The target is acyl carrier protein from an uncultured Mailhella species.

Target sequence: MNKEKQVYSLLSDILGKDAEYLKSHASETGLWDSLKRIELVFALEEQFEVTFSPAQIAELKTVQNILDIVGKA

Starting nanobody, numbered sequentially: QVQLVESGGGSVQAGGSLRLSCAASGYTPGINMMAWFRQAPGKGDERVAVIVVFDGRTNYADSVKGRFTISQDNAKNTVYLQMNSLKPEDTALYYCASLILDDYYGDSYNWGQGTQVTVSS

A model of the two together, with the target as the first chain:
């Protein structure tokens, strides 16, 4: 499974929204609050074996932000 | 603005222990996460440990799992790093970071100046 598909699967599980919805809203903010963002950080770090800096955590506001960070890992 | 002051660094023989403290002052009510980072000579920064302030959930770098423990004392706005079974490769400048995640006022993060840990063989 490529990284993009893995990201959508993980987000769908955590946010309770289907992957098609998330794809069509990939550039939108407000899909998660700051508490949910903490959940996403821990899940993303575990699944993709990455470590986010404070600056990167502050930038996790959209699905596209996540795709950009994970794609560079 | 949050201000962070680390203490507890020093020199120790391999196998020894140290306990680092990071005291936060200034605007602290919004801090969601606190973390310890380290920078060894010639290497990039490594996040050693992180703690979620409101529920105490933690995560560690693989290189320190089982040897280091992050903890907090919310009454003092302080986090600690208990470092056991120290190795020469743990030698680094250790510094803490605070992260405020605020849905209304926006996010911010702050760094301390660091405290040196030197582990001799």
């Amino acid at each position: 499974m490529n990284k993009e598909k893995q990201v959508y699967s993980l987000l769908s599980d955590i946010l309770g929204k289907d992957a098609e919805y998330l794809k069509s809203h990939a550039s939108e903010t407000g899909l998660w609050d700051s508490l949910k963002r903490i959940e996403l950080v821990f899940a993303l770090e575990e699944q993709f074996e990455v470590t986010f800096s404070p600056a990167q955590i502050a930038e996790l506001k959209t699905v596209q932000n996540i795709l950009d960070i994970v794609g560079k890992a | 603005q949050v201000q962070l002051v680390e203490s507890g660094g020093g020199s120790v023989q391999a196998g020894g222990s140290l306990r680092l403290s990071c005291a936060a002052s200034g605007y602290t009510p919004g801090i969601n996460m606190m973390a310890w980072f380290r920078q060894a000579p010639g290497k990039g920064d490594e996040r050693v440990a992180v703690i979620v302030v409101f529920d105490g959930r933690t995560n560690y770098a693989d290189s320190v799992k089982g040897r280091f423990t992050i903890s907090q004392d919310n009454a003092k706005n302080t986090v600690y790093l208990q470092m056991n079974s120290l190795k020469p490769e743990d030698t680094a400048l250790y510094y803490c970071a605070s992260l405020i995640l605020d849905d209304y006022y926006g996010d911010s993060y702050n760094w301390g100046q660091g405290t040196q840990v030197t582990v001799s063989s």

All structures and outcomes here are computer predictions, not measurements of binding.

The starting nanobody is the first baseline, and its V50, in CDR2, only grazes target F42. What does V50Q do?

Predicted affinity falls sharply, and the model cannot place the mutant with confidence. A polar amide is probably costly to bury beside an aromatic ring.

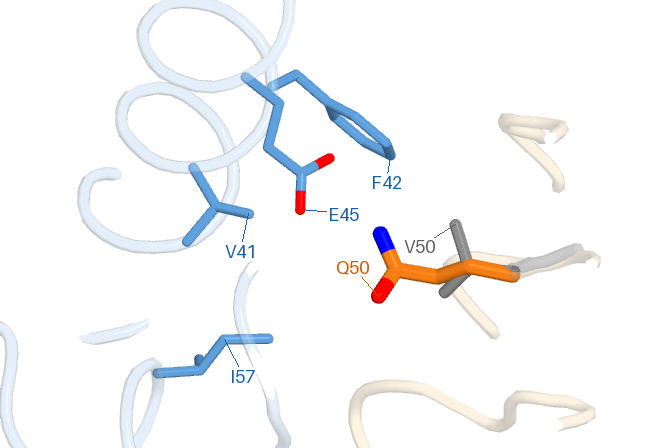
V50Q near target V41, F42, E45 and I57, with the old side chain gray, the new one orange and target residues blue. Dashes in these pictures mark polar contacts in a single prediction; a bond that most other predictions lack is treated as absent in the text.

Nanobody N59, also in CDR2, rests against target F42. How does N59P fare?

It is predicted to destabilize the complex. Proline still meets F42, but nanobody V52 loses target I38, perhaps because proline's rigid ring distorts the local backbone.

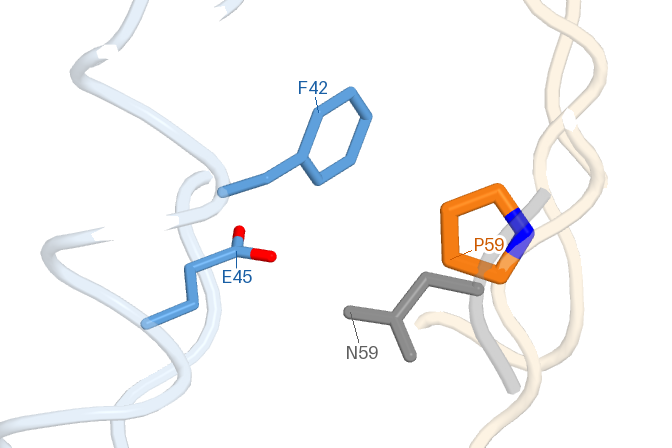
N59P with target F42 and E45.

In CDR3, L99 contacts target I57, while Y109 lies against target P54 and A55. What follows from L99F with Y109S?

Predicted affinity drops steeply, and no reliable binding geometry emerges. Phenylalanine may crowd the interface, or serine may leave a gap, but the paired mutations cannot be judged separately.

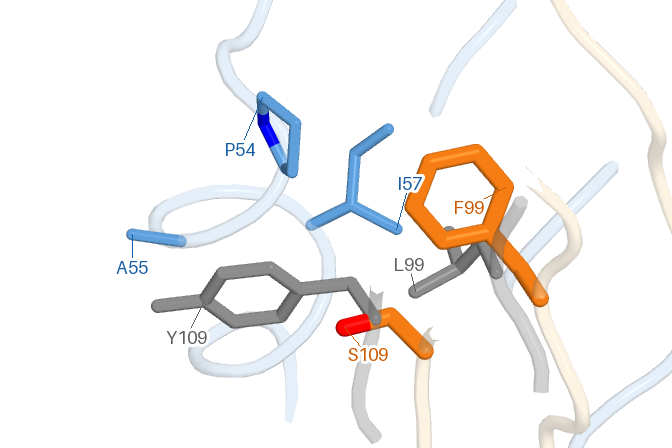
L99F and Y109S with target P54, A55 and I57.

What if N59, against target F42, is lengthened by N59Q?

Predicted affinity holds about steady, so the baseline stays. Glutamine keeps the F42 contact and apparently offers little that the shorter amide does not.

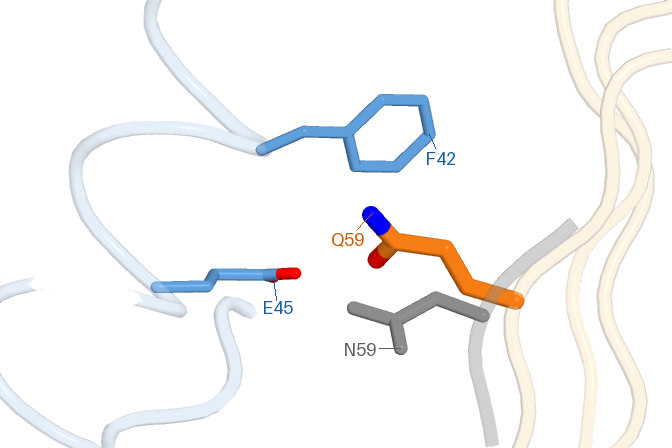
N59Q with target F42 and E45.

N59 touches target F42, and A97 in CDR3 just brushes target P54. How does the mutant with N59M and A97W compare?

The pair is predicted to destabilize the complex. Methionine reaches target F42, E45 and E46, tryptophan settles against P54, and nanobody N32 gains target I38. These added contacts do not explain the decline, though either larger side chain could introduce strain.

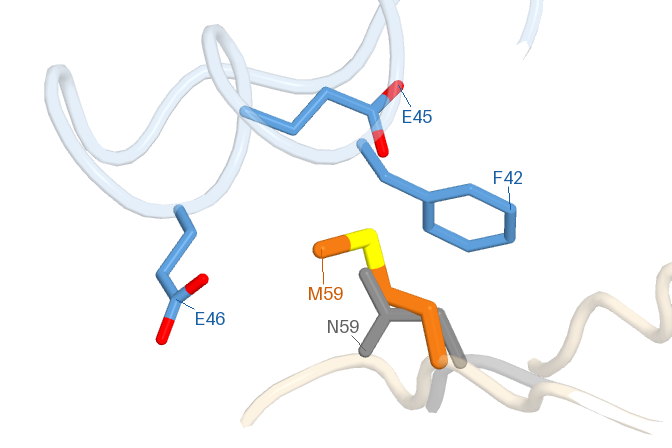
N59M with target F42, E45 and E46.

F54 in CDR2 sits against target L35, and L99 against target I57. What is the effect of F54R plus L99M?

Predicted affinity falls. Arginine hardly reaches L35, while methionine touches target P54 as well as I57. Among other shifts, nanobody D107 loses its salt bridge to target K61 and Y109 loses target A55. Replacing a hydrophobic ring with a charge beside L35 is one plausible cost.

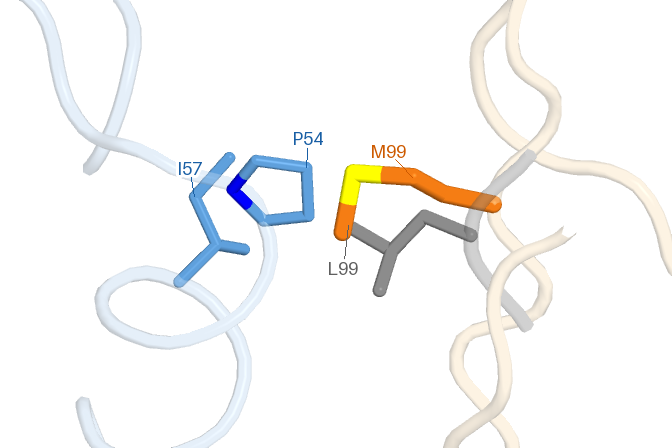
L99M with target P54 and I57.

Suppose F54W enlarges the ring against target L35, while Y109D replaces the ring against target P54 and A55. What happens?

The mutant is predicted to form a less stable complex. Tryptophan keeps L35, and aspartate keeps P54 but loses A55. A carboxylate probably suits that nonpolar patch poorly, although tryptophan could also contribute.

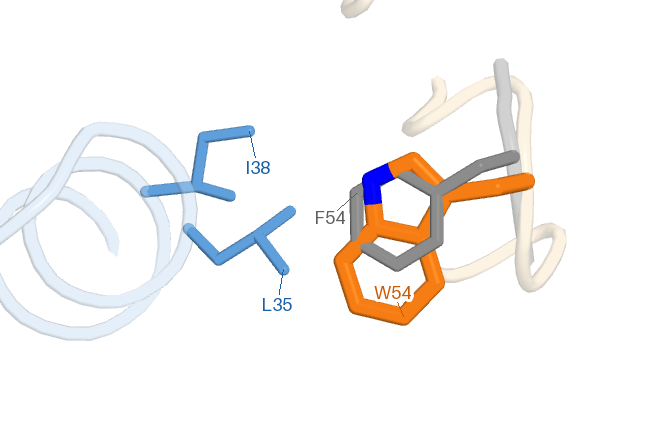
F54W with target L35 and I38.

L99 meets target I57, and nearby L101 nestles among target R37, I38 and I57. Where do L99R and L101Y lead?

Predicted affinity plunges, leaving no trustworthy placement on the target. A buried charge, an oversized ring or both may disrupt the hydrophobic packing around I57.

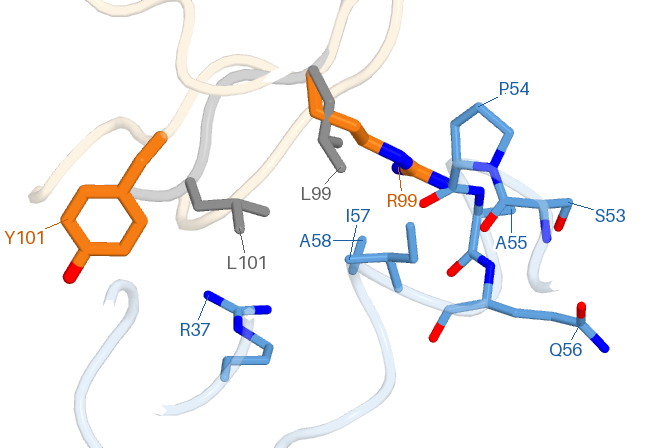
L99R and L101Y laid onto the baseline's pose, with target residues including R37, P54, I57 and A58.

What does L99M do by itself, at the leucine touching target I57?

Predicted affinity is essentially unchanged, and the mutation is not kept. Methionine adds target P54, while nanobody D107 loses its bridge to target K61. Since this flexible hydrophobic residue is tolerated alone, F54R probably caused the decline when the two were paired.

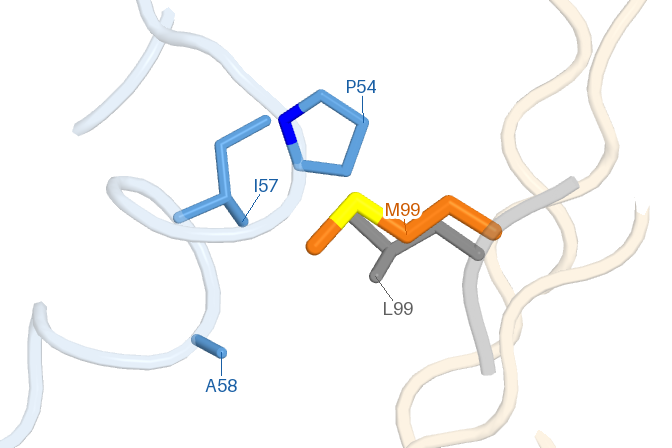
L99M with target P54, I57 and A58.

V50 makes only glancing contact with target F42. How does V50F compare?

The complex is predicted to be about as stable as the baseline, which stays. The new ring makes fuller contact with F42, but the cost of fitting its bulk may cancel the gain.

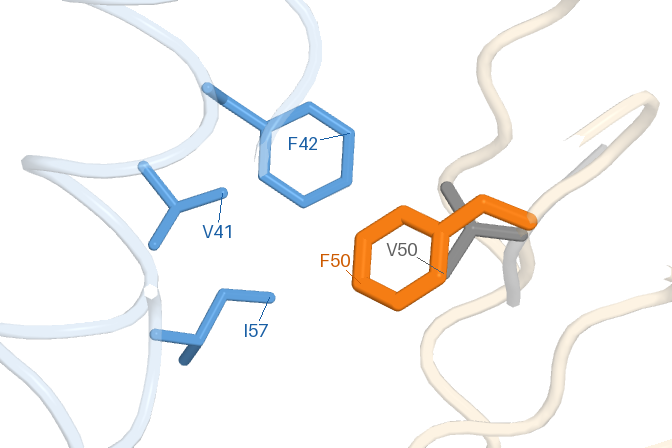
V50F with target V41, F42 and I57.

What happens when L99R alone replaces the leucine against target I57?

It is predicted to destabilize the complex severely, and the mutant's position on the target is uncertain. This mutation is enough to account for the earlier drop with L101Y, likely because it puts a long, charged side chain into a hydrophobic spot.

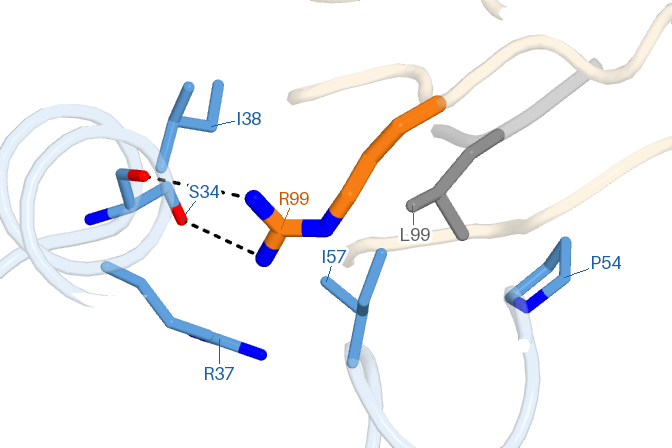
L99R with target S34, R37, I38, P54 and I57.

V52 in CDR2 spans target I38 and F42, and Y109 covers target P54 and A55. What comes of V52L with Y109W?

Predicted affinity hardly moves, so neither mutation is kept. Leucine retains only F42 and tryptophan only P54. Elsewhere, nanobody F37 loses target P54, L99 loses target I57, and R47 loses its hydrogen bond to the backbone of target F52. The contacts do not explain why these losses cost so little.

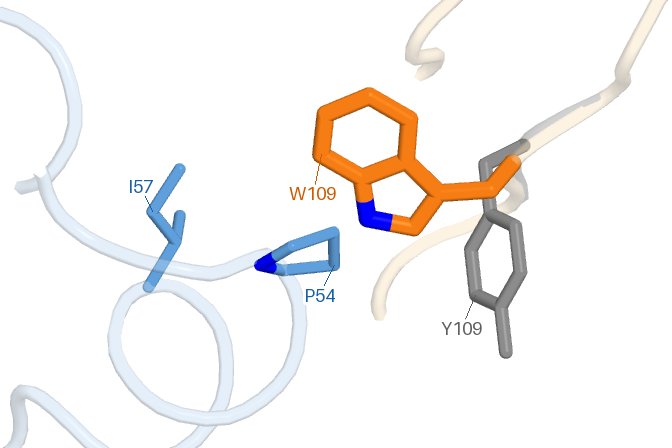
Y109W with target P54 and I57, with the old binder laid onto the new pose.

V50 is at the edge of contact with target F42. What does V50L do?

Predicted affinity rises, and this mutant becomes the baseline. Leucine now sits firmly against F42. It seems to fill the space that valine leaves, without glutamine's polarity or phenylalanine's rigid bulk.

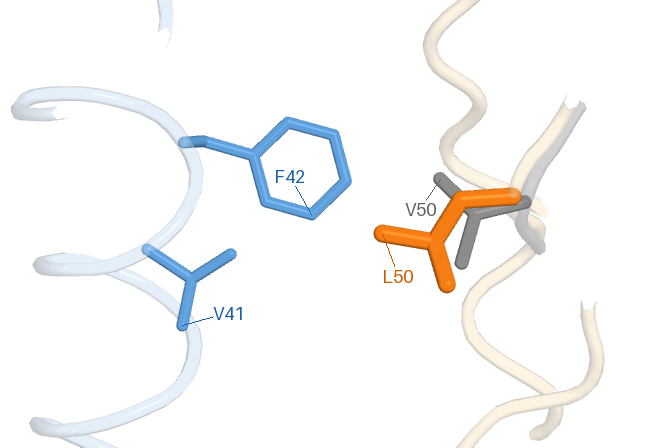
V50L with target V41 and F42.

In this baseline, N59 touches target F42 and hydrogen-bonds to target E45, while L99 contacts target P54 and I57. How do N59A and L99I fare together?

They are predicted to stabilize the complex, and both join the baseline. Alanine gives up the hydrogen bond and only skims F42, while isoleucine keeps P54 and I57. Nanobody I31 gains target S34, L35 and I38. The loops may seat better, but neither mutation can take the credit alone.

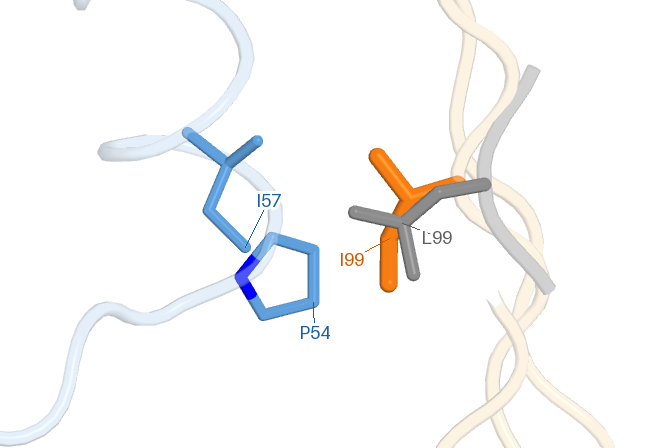
L99I with target P54 and I57.

D107 in CDR3 forms salt bridges with target R37 and K61. What is the result of D107N?

Predicted affinity goes up, and the mutation is carried forward. The salt bridges disappear, as do nanobody I31's recent contacts, but asparagine rests against target A58 and hydrogen-bonds to its backbone. Unlike a carboxylate, an amide can donate a hydrogen bond, and it costs less to strip of water, which may outweigh the lost attraction.

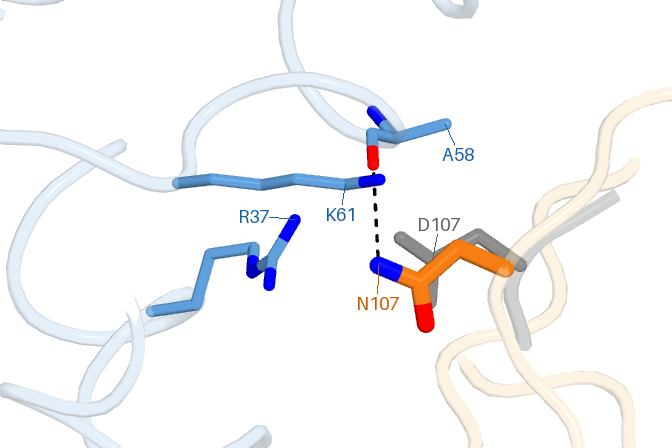
D107N with target R37, A58 and K61.

D102 in CDR3 has only marginal contact with target S34. How does D102Y turn out?

Predicted affinity declines. Tyrosine merely grazes target R37, and nanobody D103 no longer packs against target S34, though it also escapes the like charge of target D33. The ring may unsettle its neighbor while adding little itself.

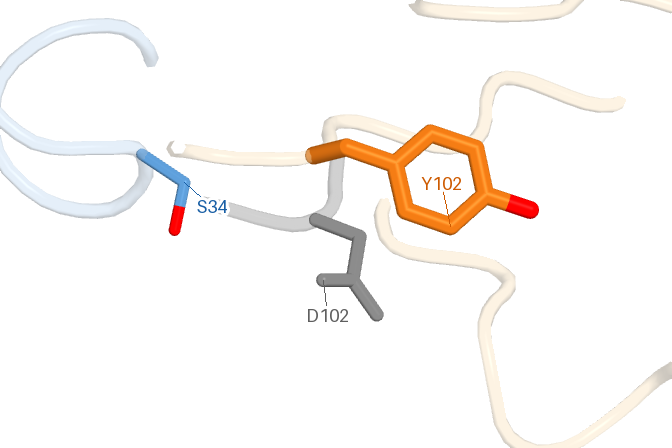
D102Y with target S34.

D103 lies against target D33 and S34, near the negative charge of the first and hydrogen-bonded to the side chain and backbone of the second. What does D103L do?

It is predicted to destabilize the complex. Leucine finds no lasting partner on the target, although nanobody L101 gains S34. The hydrogen bonds are apparently worth more than relief from the repulsion.

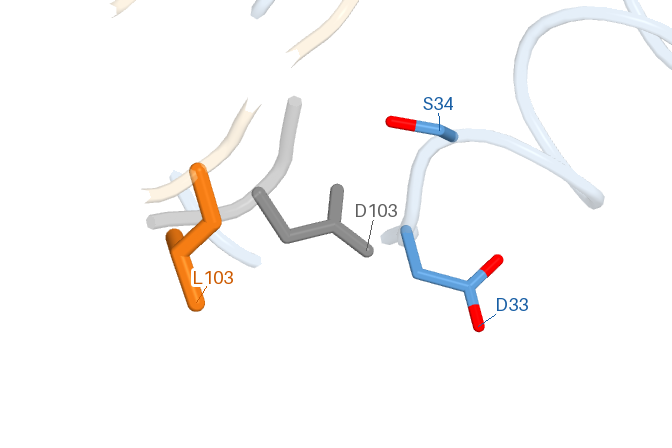
D103L with target D33 and S34.

F54 leans on target L35, and I99 on target P54 and I57. What follows from F54V with the reversion I99L?

Predicted affinity falls. Valine loses steady contact with the target, while leucine keeps P54 and I57 and, along with nanobody Y109, gains target A58. Valine is probably too short to reach L35, but the reversion may share the cost.

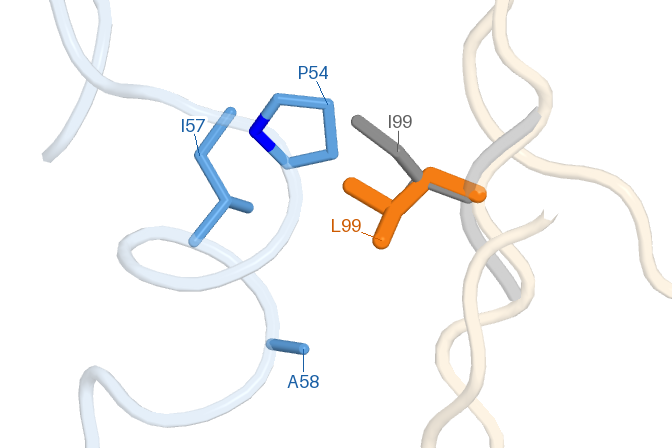
I99L with target P54, I57 and A58.

The best design overall carries V50L, N59A, L99I and D107N. Its predicted affinity is far above that of the starting nanobody, and its interface is modelled with confidence.

Final sequence: QVQLVESGGGSVQAGGSLRLSCAASGYTPGINMMAWFRQAPGKGDERVALIVVFDGRTAYADSVKGRFTISQDNAKNTVYLQMNSLKPEDTALYYCASIILDDYYGNSYNWGQGTQVTVSS

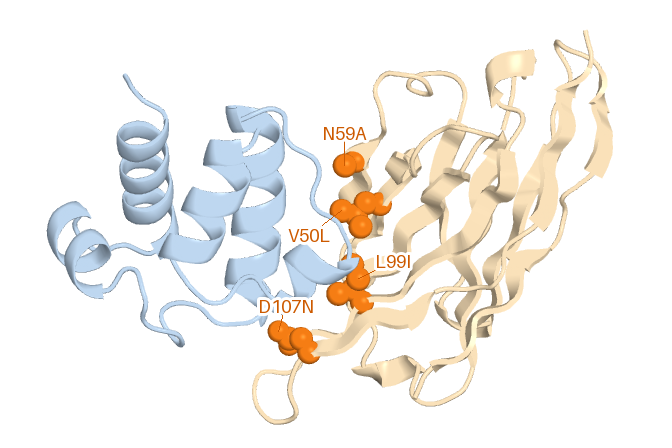
The whole final complex, with the target pale blue, the nanobody pale orange and side chains that differ from the start as orange spheres.

For this target, the predictions favor snug hydrophobic contact with its L35, I38, F42, P54 and I57. Nanobody M33, V52 and L101 cover target I38, and L50, V52 and R57 meet target F42. Medium-sized aliphatic residues do best at nanobody positions 50 and 99: leucine at 50, and isoleucine, adopted together with alanine at 59, at 99. Aromatic F37, Y109 and W111 on the nanobody surround target P54. A large hydrophobic residue at nanobody position 54 appears to suit target L35, though that position was only changed alongside others.

Around this core, the predictions favor well-placed polar groups: nanobody D103 hydrogen-bonding to target S34, and neutral N107 to the backbone of target A58. Framework R47, never mutated, pairs with target E45. The predictions weigh against glutamine at nanobody position 50, proline at 59, arginine at 99, tyrosine at 102 and leucine at 103, and extra bulk or a salt bridge is no guarantee of higher predicted affinity.